A nanobody against a Kutzneria monooxygenase

How does a binder hold a surface that is partly oily and partly charged? That was the problem at this site on the antibiotic biosynthesis monooxygenase from Kutzneria, where helical phenylalanines and arginines lay beside the edge of a strand. Covering hydrophobic groups is generally favorable, but taking water away from a charge has a cost. Everything I describe here, structures and binding outcomes alike, was computed rather than measured.

The target was: MIVVVAEILIHTGRQELFVAACRRNFEYVLKVPGCRSLRLVRGITDPACFRIVAEWENLESLTEGFFRSEEFARWREDVSDYYVDLPVVEWTVCVE

The starting nanobody was: QVQLQESGGGLVQAGDSLRLSCTTSGSISDIDDIGWFRQAPGEEREFGASIVAGVIIVYADSVKGRFTISRDNAKNTVYLQMNSLKAEDTAVYYCAAVIRNRDNPGDDTTYWGQGTQVTVSS

The predicted pose of the binder on its target:
């Protein structure tokens, strides 16, 4: 089990569009093999800063499965114009 | 076949900045992953920073906050801006590109540049 955290900064005026795009893609991404959970969270101190926090079975299901999938390509097309910069992603392991 | 050419290495003082460039022989948009690795004398090559799946940035913890990867698709170039350099950043820096095999996952091809030396004196 890995935890993936994507940090995403969204242009002013496009943040609600970004949230809507994520919501309509989440149900499809959750069906991708290896995806265990998916949440979108928004910064309290900096509301332009969002994070996608996801649990994946293993790194291979993310990098060899999801990143090659139509679900990823569709989500990317829906949201990429809203980014200030490319998302910065960390993959982590749970220490508990 | 992808050819990668690094440039921008050199000798600098601790605290200085340096920008590395990596120029690709083909369209950078045709490369799935592109990024930077480094190898200090007597050590194994370690990951630094990359652009993955054409749109996602990943940093190693050791460089996060100090190094910034970026690209210019029109120039087929990826950059590594290195700020607040430390003596421990001394290494040969390699550009690497991955082209994924859509028909056979796990049979991806990795291409390497020849490397550029970065030396940070304290």
């Amino acid at each position: 089990m890995i935890v993936v955290v994507a940090e995403i900064l969204i242009h002013t005026g496009r943040q609600e569009l970004f949230v809507a795009a994520c919501r309509r893609n989440f149900e499809y991404v959750l069906k991708v093999p290896g995806c265990r959970s998916l949440r979108l969270v928004r910064g309290i101190t900096d509301p332009a800063c969002f994070r996608i926090v996801a649990e994946w079975e293993n790194l291979e299901s993310l990098t060899e499965g999801f990143f090659r999938s139509e679900e990823f390509a569709r989500w990317r097309e829906d949201v990429s114009d809203y980014y200030v910069d490319l998302p910065v992603v960390e993959w982590t392991v749970c220490v508990e | 076949q992808v050819q990668l050419q690094e440039s921008g290495g050199g000798l600098v003082q601790a605290g200085d900045s340096l920008r590395l460039s990596c120029t690709t022989s083909g369209s950078i948009s045709d490369i799935d992953d592109i990024g930077w690795f480094r190898q200090a004398p007597g050590e194994e090559r370690e990951f630094g920073a990359s652009i993955v799946a054409g749109v996602i940035i990943v940093y190693a913890d050791s460089v996060k906050g100090r190094f910034t990867i970026s690209r210019d698709n029109a120039k087929n170039t990826v950059y590594l801006q290195m700020n607040s350099l430390k003596a421990e950043d001394t290494a040969v820096y390699y550009c690497a590109a991955v082209i994924r095999n859509r028909d056979n996952p796990g049979d991806d091809t990795t291409y390497w540049g020849q490397g550029t030396q970065v030396t940070v004196s304290s």

I number residues sequentially along each chain, without an antibody scheme. At the start, the binder's CDR2 lay against target Phe67 and Phe72, and its Ile57 formed backbone hydrogen bonds with target Pro87 and Val89. CDR3 faced target Glu64 and Arg68. This design was the current lead until a mutant outranked it.

With I56F and R100Y, the first mutant ranked alongside the current lead in predicted binding. In CDR2, Phe56 kept isoleucine's contacts with target Phe67 and Val89 but lost Phe72. In CDR3, Tyr100 still lay against target Arg68, shedding both arginine's like-charge encounter there and its salt bridge to target Glu64. The effects might have been small or might have cancelled. Neither replacement was kept.

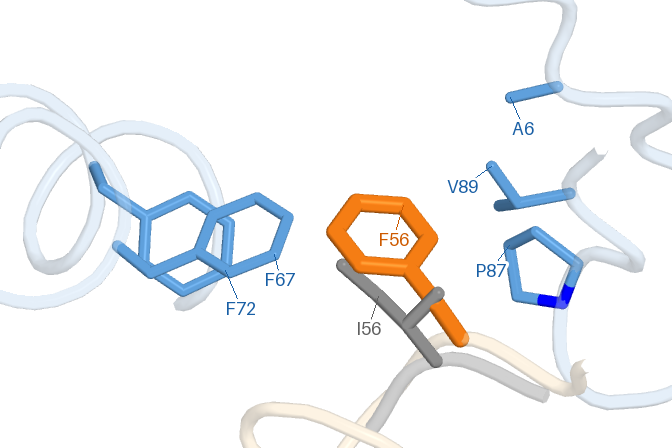
I56F near target Phe67, Phe72 and Val89, with the old side chain gray, the new one orange and target residues blue. Throughout, dashed lines are the polar contacts of just the one model drawn; only those that persist from model to model count as bonds in the text.

When R102E and D108R were applied in CDR3, binding was predicted to weaken. Binder Arg102 had no persistent contact, whereas Asp108 had formed a salt bridge with target Arg68. Reversing that charge plausibly turned attraction into repulsion, but the mutant could not be placed reliably, so its contacts were unknown.

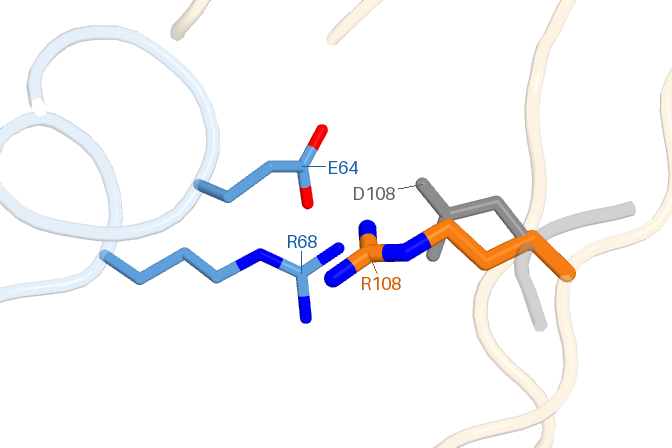
D108R, overlaid on the earlier pose, beside target Glu64 and Arg68.

For predicted binding, D108N alone was detrimental. Again no dependable pose emerged. Asparagine is about the size of aspartate but neutral, which suggested that the binder's attraction to target Arg68 was worth more than relief from the nearby negative charge of target Glu64.

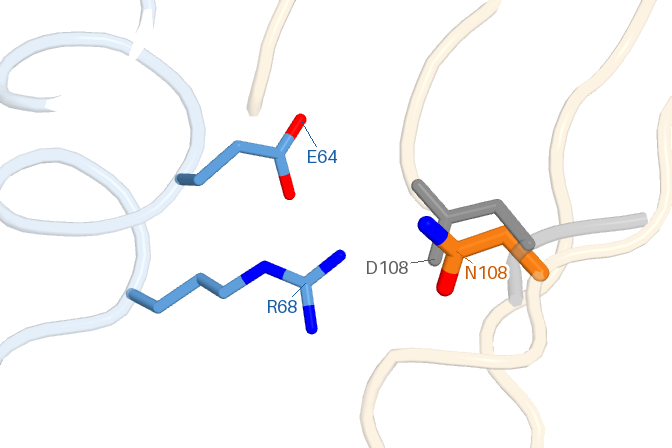
D108N, overlaid on the earlier pose, with target Glu64 and Arg68.

Modelled binding deteriorated after V52T. This CDR2 valine had rested against target Phe67. Threonine swaps a methyl for a hydroxyl, probably a poorer neighbor for a hydrophobic ring, although the mutant's placement was too uncertain to check. The starting design remained the current lead.

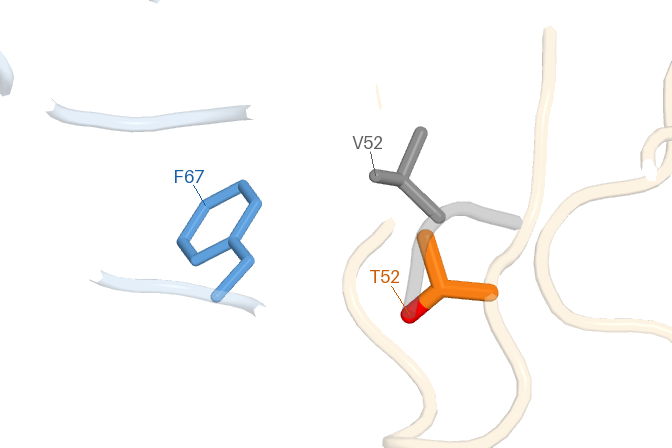
V52T, superimposed on the earlier pose, next to target Phe67.

With V55E and V98T, the mutant ranked far above the current lead as a predicted binder. Like valine, binder Glu55 touched target Phe72 and Arg76, but it added a salt bridge to Arg76 and a hydrogen bond to target Ser80. These apparently outweighed two losses, binder Ala53's backbone hydrogen bond to Arg76 and binder Ile56's contact with Phe72. Binder position 98 made no lasting contact before or after, so Glu55 was the likelier cause, though it was not tested alone. Both replacements were carried forward.

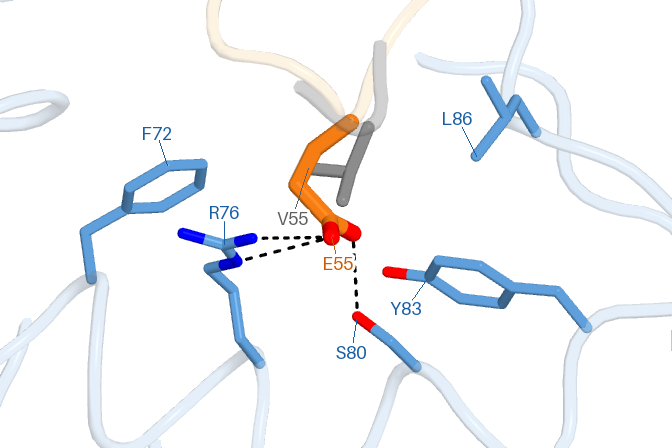
V55E among target Phe72, Arg76 and Ser80.

When Y59H and N101I were introduced, the expected hold on the target weakened. Binder Tyr59 had leaned on target Val88, which the smaller, more polar histidine only grazed. In CDR3, Ile101 gained a backbone hydrogen bond to target Arg68, which asparagine had scarcely reached, and binder Pro105 also met that arginine. Perhaps the lost packing mattered more than these gains. The pair was dropped.

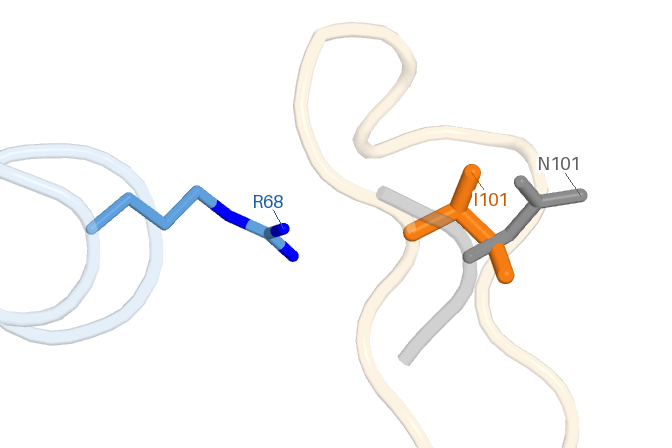
N101I beside target Arg68.

For computed binding, E55I with I57Y was severely detrimental. Isoleucine could not reproduce glutamate's polar bonds to target Arg76 and Ser80. Tyrosine meanwhile put a bulky ring where binder Ile57 had fitted against target Leu86 and Val88, and might have disturbed the backbone pairing. With no trustworthy pose, I could not assign the loss to either.

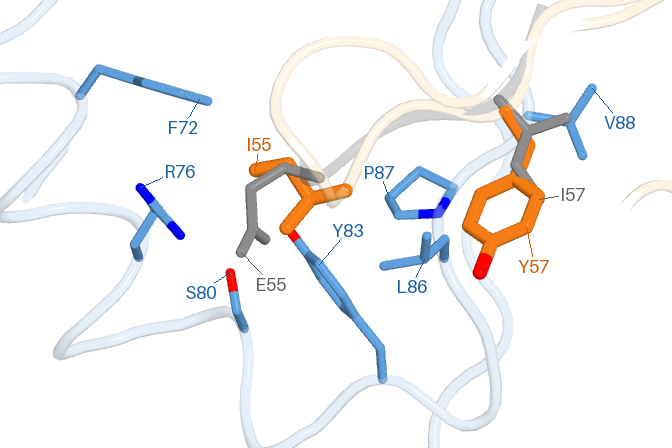
E55I and I57Y, overlaid on the earlier pose, near target Arg76, Ser80, Leu86 and Val88.

Predicted binding improved greatly after R100Y alone. Binder Arg100 had bridged to target Glu64, but at the price of pressing its positive charge against target Arg68. Tyrosine gave up the bridge and kept the Arg68 contact. An aromatic ring can lie against arginine without repulsion, which likely made the trade worthwhile. In the first mutant, I56F might have masked this benefit, though the background also differed. This became the current lead.

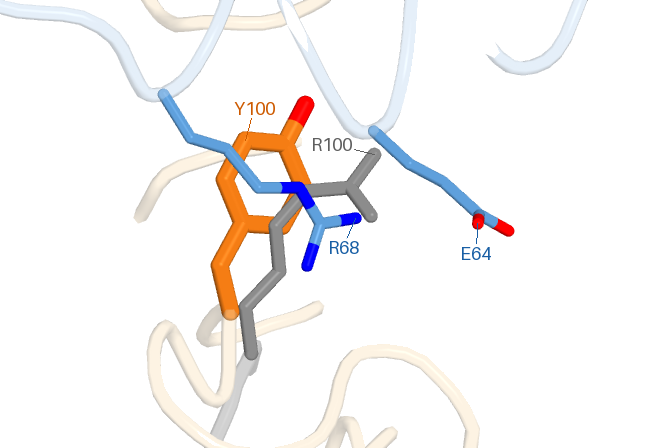
R100Y with target Glu64 and Arg68.

With E55M and Y100D, the binder fell far below the current lead in the predictions. Binder Met55 touched target Phe72, Arg76, Ser80 and Tyr83, but lacked glutamate's salt bridge and hydrogen bond. Binder Asp100 gained a salt bridge to target Arg68, while losing the ring and adding negative charge to a loop whose Asp108 again approached target Glu64. Broader packing and a new ion pair evidently did not make up for what was lost.

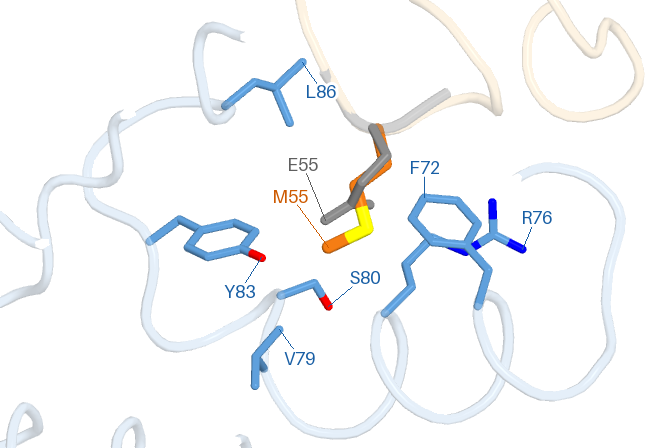
E55M among target Phe72, Arg76, Ser80 and Tyr83.

When I56V and D108W were applied, modelled binding weakened sharply. Binder Trp108 found no regular partner, where aspartate had paired with target Arg68, and binder Asp32 took up a bridge to that arginine. Binder Val56 kept its neighbors and added target Pro87, yet binder Ile51, Val52 and Ala53 lost contact with target Leu86, Phe67 and Phe72, respectively. The damage seemed to spread beyond the replaced residues.

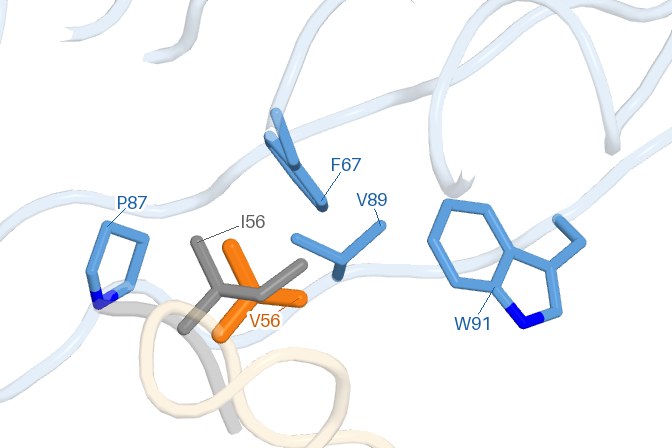
I56V near target Phe67, Pro87 and Val89.

V58L was computed to be detrimental to binding. In CDR2, leucine retained valine's contact with target Trp91 and also reached target Val89, so the contacts did not explain the decline. One possibility was that this stretch preferred a beta-branched residue, as strands often do.

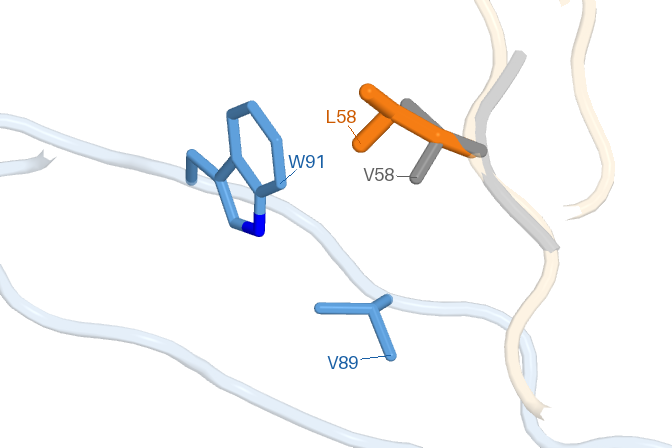
V58L beside target Val89 and Trp91.

Predicted binding improved after V52I and I56L. Binder Ile52 stayed on target Phe67 and extended to Trp91. Binder Leu56 kept target Phe67 and Val89 and added Phe72 and Pro87, while binder Glu55 slipped off Phe72 with its polar bonds intact. Together, these conservative replacements seemed to fill the hydrophobic patch more fully, and both entered the current lead.

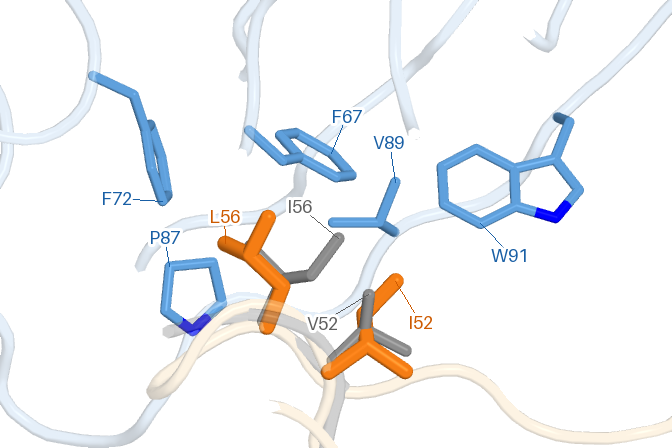
V52I and I56L among target Phe67, Phe72, Pro87, Val89 and Trp91.

With A53I and E55Q, expected binding ranked far below that of the current lead. Binder Ile53 touched the same target phenylalanines as alanine, so its bulk found no new partner. Binder Gln55 stayed against target Arg76 but lost the salt bridge and the hydrogen bond to target Ser80. This again pointed toward the carboxylate, although crowding at position 53 could also have contributed.

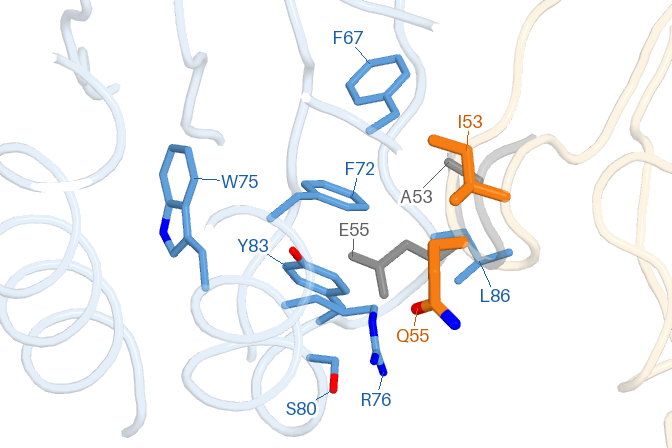
A53I and E55Q near target Phe67, Phe72, Arg76 and Ser80.

When A53Q was applied alone, computed binding weakened greatly. Binder Gln53 kept alanine's contacts with target Phe67 and Phe72, hydrogen-bonded to the backbone of Phe67, and regained the backbone hydrogen bond to target Arg76. Binder Ile51, however, lost target Leu86. The contacts hardly explained so large a fall, but a bigger side chain might have shifted how CDR2 sat.

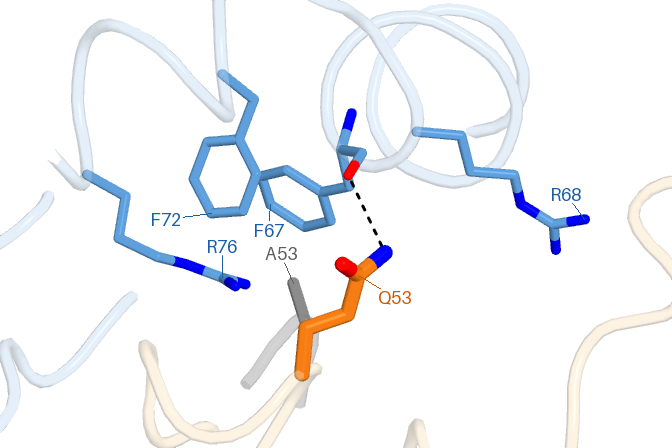
A53Q with target Phe67, Arg68, Phe72 and Arg76.

For predicted binding, V58I was neutral. Isoleucine met target Trp91 as valine had, while binder Leu56 lost touch with target Phe72. Set beside the leucine result, this fitted a preference for beta branching with no reward for extra size. Valine stayed.

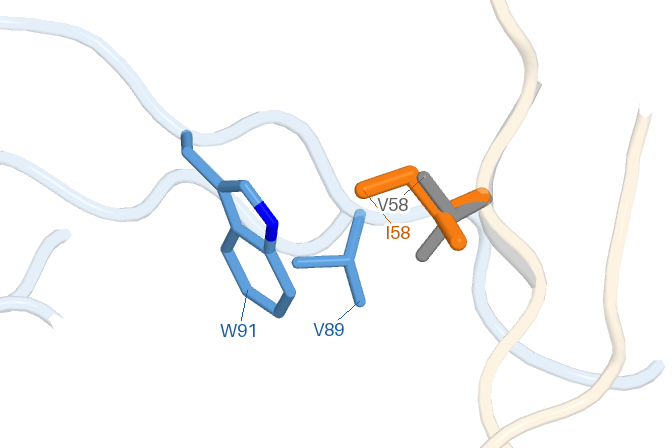
V58I next to target Val89 and Trp91.

Modelled binding deteriorated after L56Y and Y100N. Binder Tyr56 had the same target neighbors as leucine, and binder Asn100 still touched target Arg68, so the contacts gave no clear reason. Tyrosine might have fitted the hydrophobic patch less comfortably, or asparagine might have covered the arginine less well. Neither was kept.

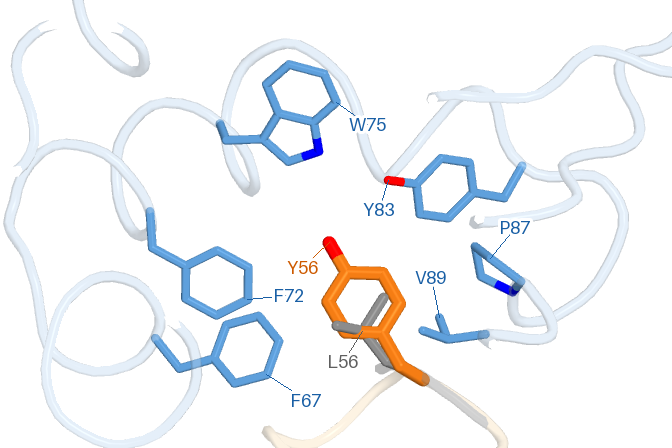
L56Y among target Phe67, Phe72, Pro87 and Val89.

The best design overall thus carried V52I, V55E, I56L, V98T and R100Y. It ranked far above the start in predicted binding, with a confidently modelled interface.

Its sequence was: QVQLQESGGGLVQAGDSLRLSCTTSGSISDIDDIGWFRQAPGEEREFGASIIAGELIVYADSVKGRFTISRDNAKNTVYLQMNSLKAEDTAVYYCAATIYNRDNPGDDTTYWGQGTQVTVSS

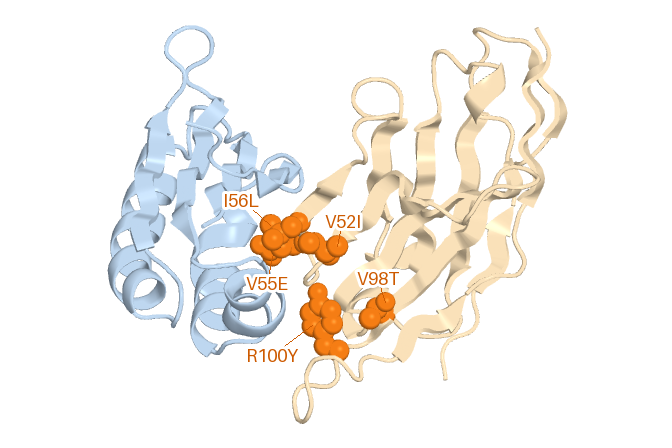
The final complex, with the target pale blue, the binder pale orange and side chains that differ from the start as orange spheres.

So what did this target want from a binder? The predictions favored a largely aliphatic CDR2, with Ile52 and Leu56 over the target's aromatic patch, a small Ala53, and valine or isoleucine at 58 against target Trp91. Along the target's strand, the best design retained binder Ile57 with its backbone pairing, Tyr59 on target Val88, and framework Lys64 paired with target Glu90.

Around that core, the predictions favored giving the target's arginines suitable partners: binder Glu55 for Arg76 and nearby Ser80, and an aromatic Tyr100 with an acidic Asp108 for Arg68. They argued against polarity at binder position 52, bulk at 53, leucine at 58, positive charge facing target Arg68, and removing either acid, although Glu55 was only ever changed alongside another residue. Extra contacts alone were no guarantee of better predicted binding.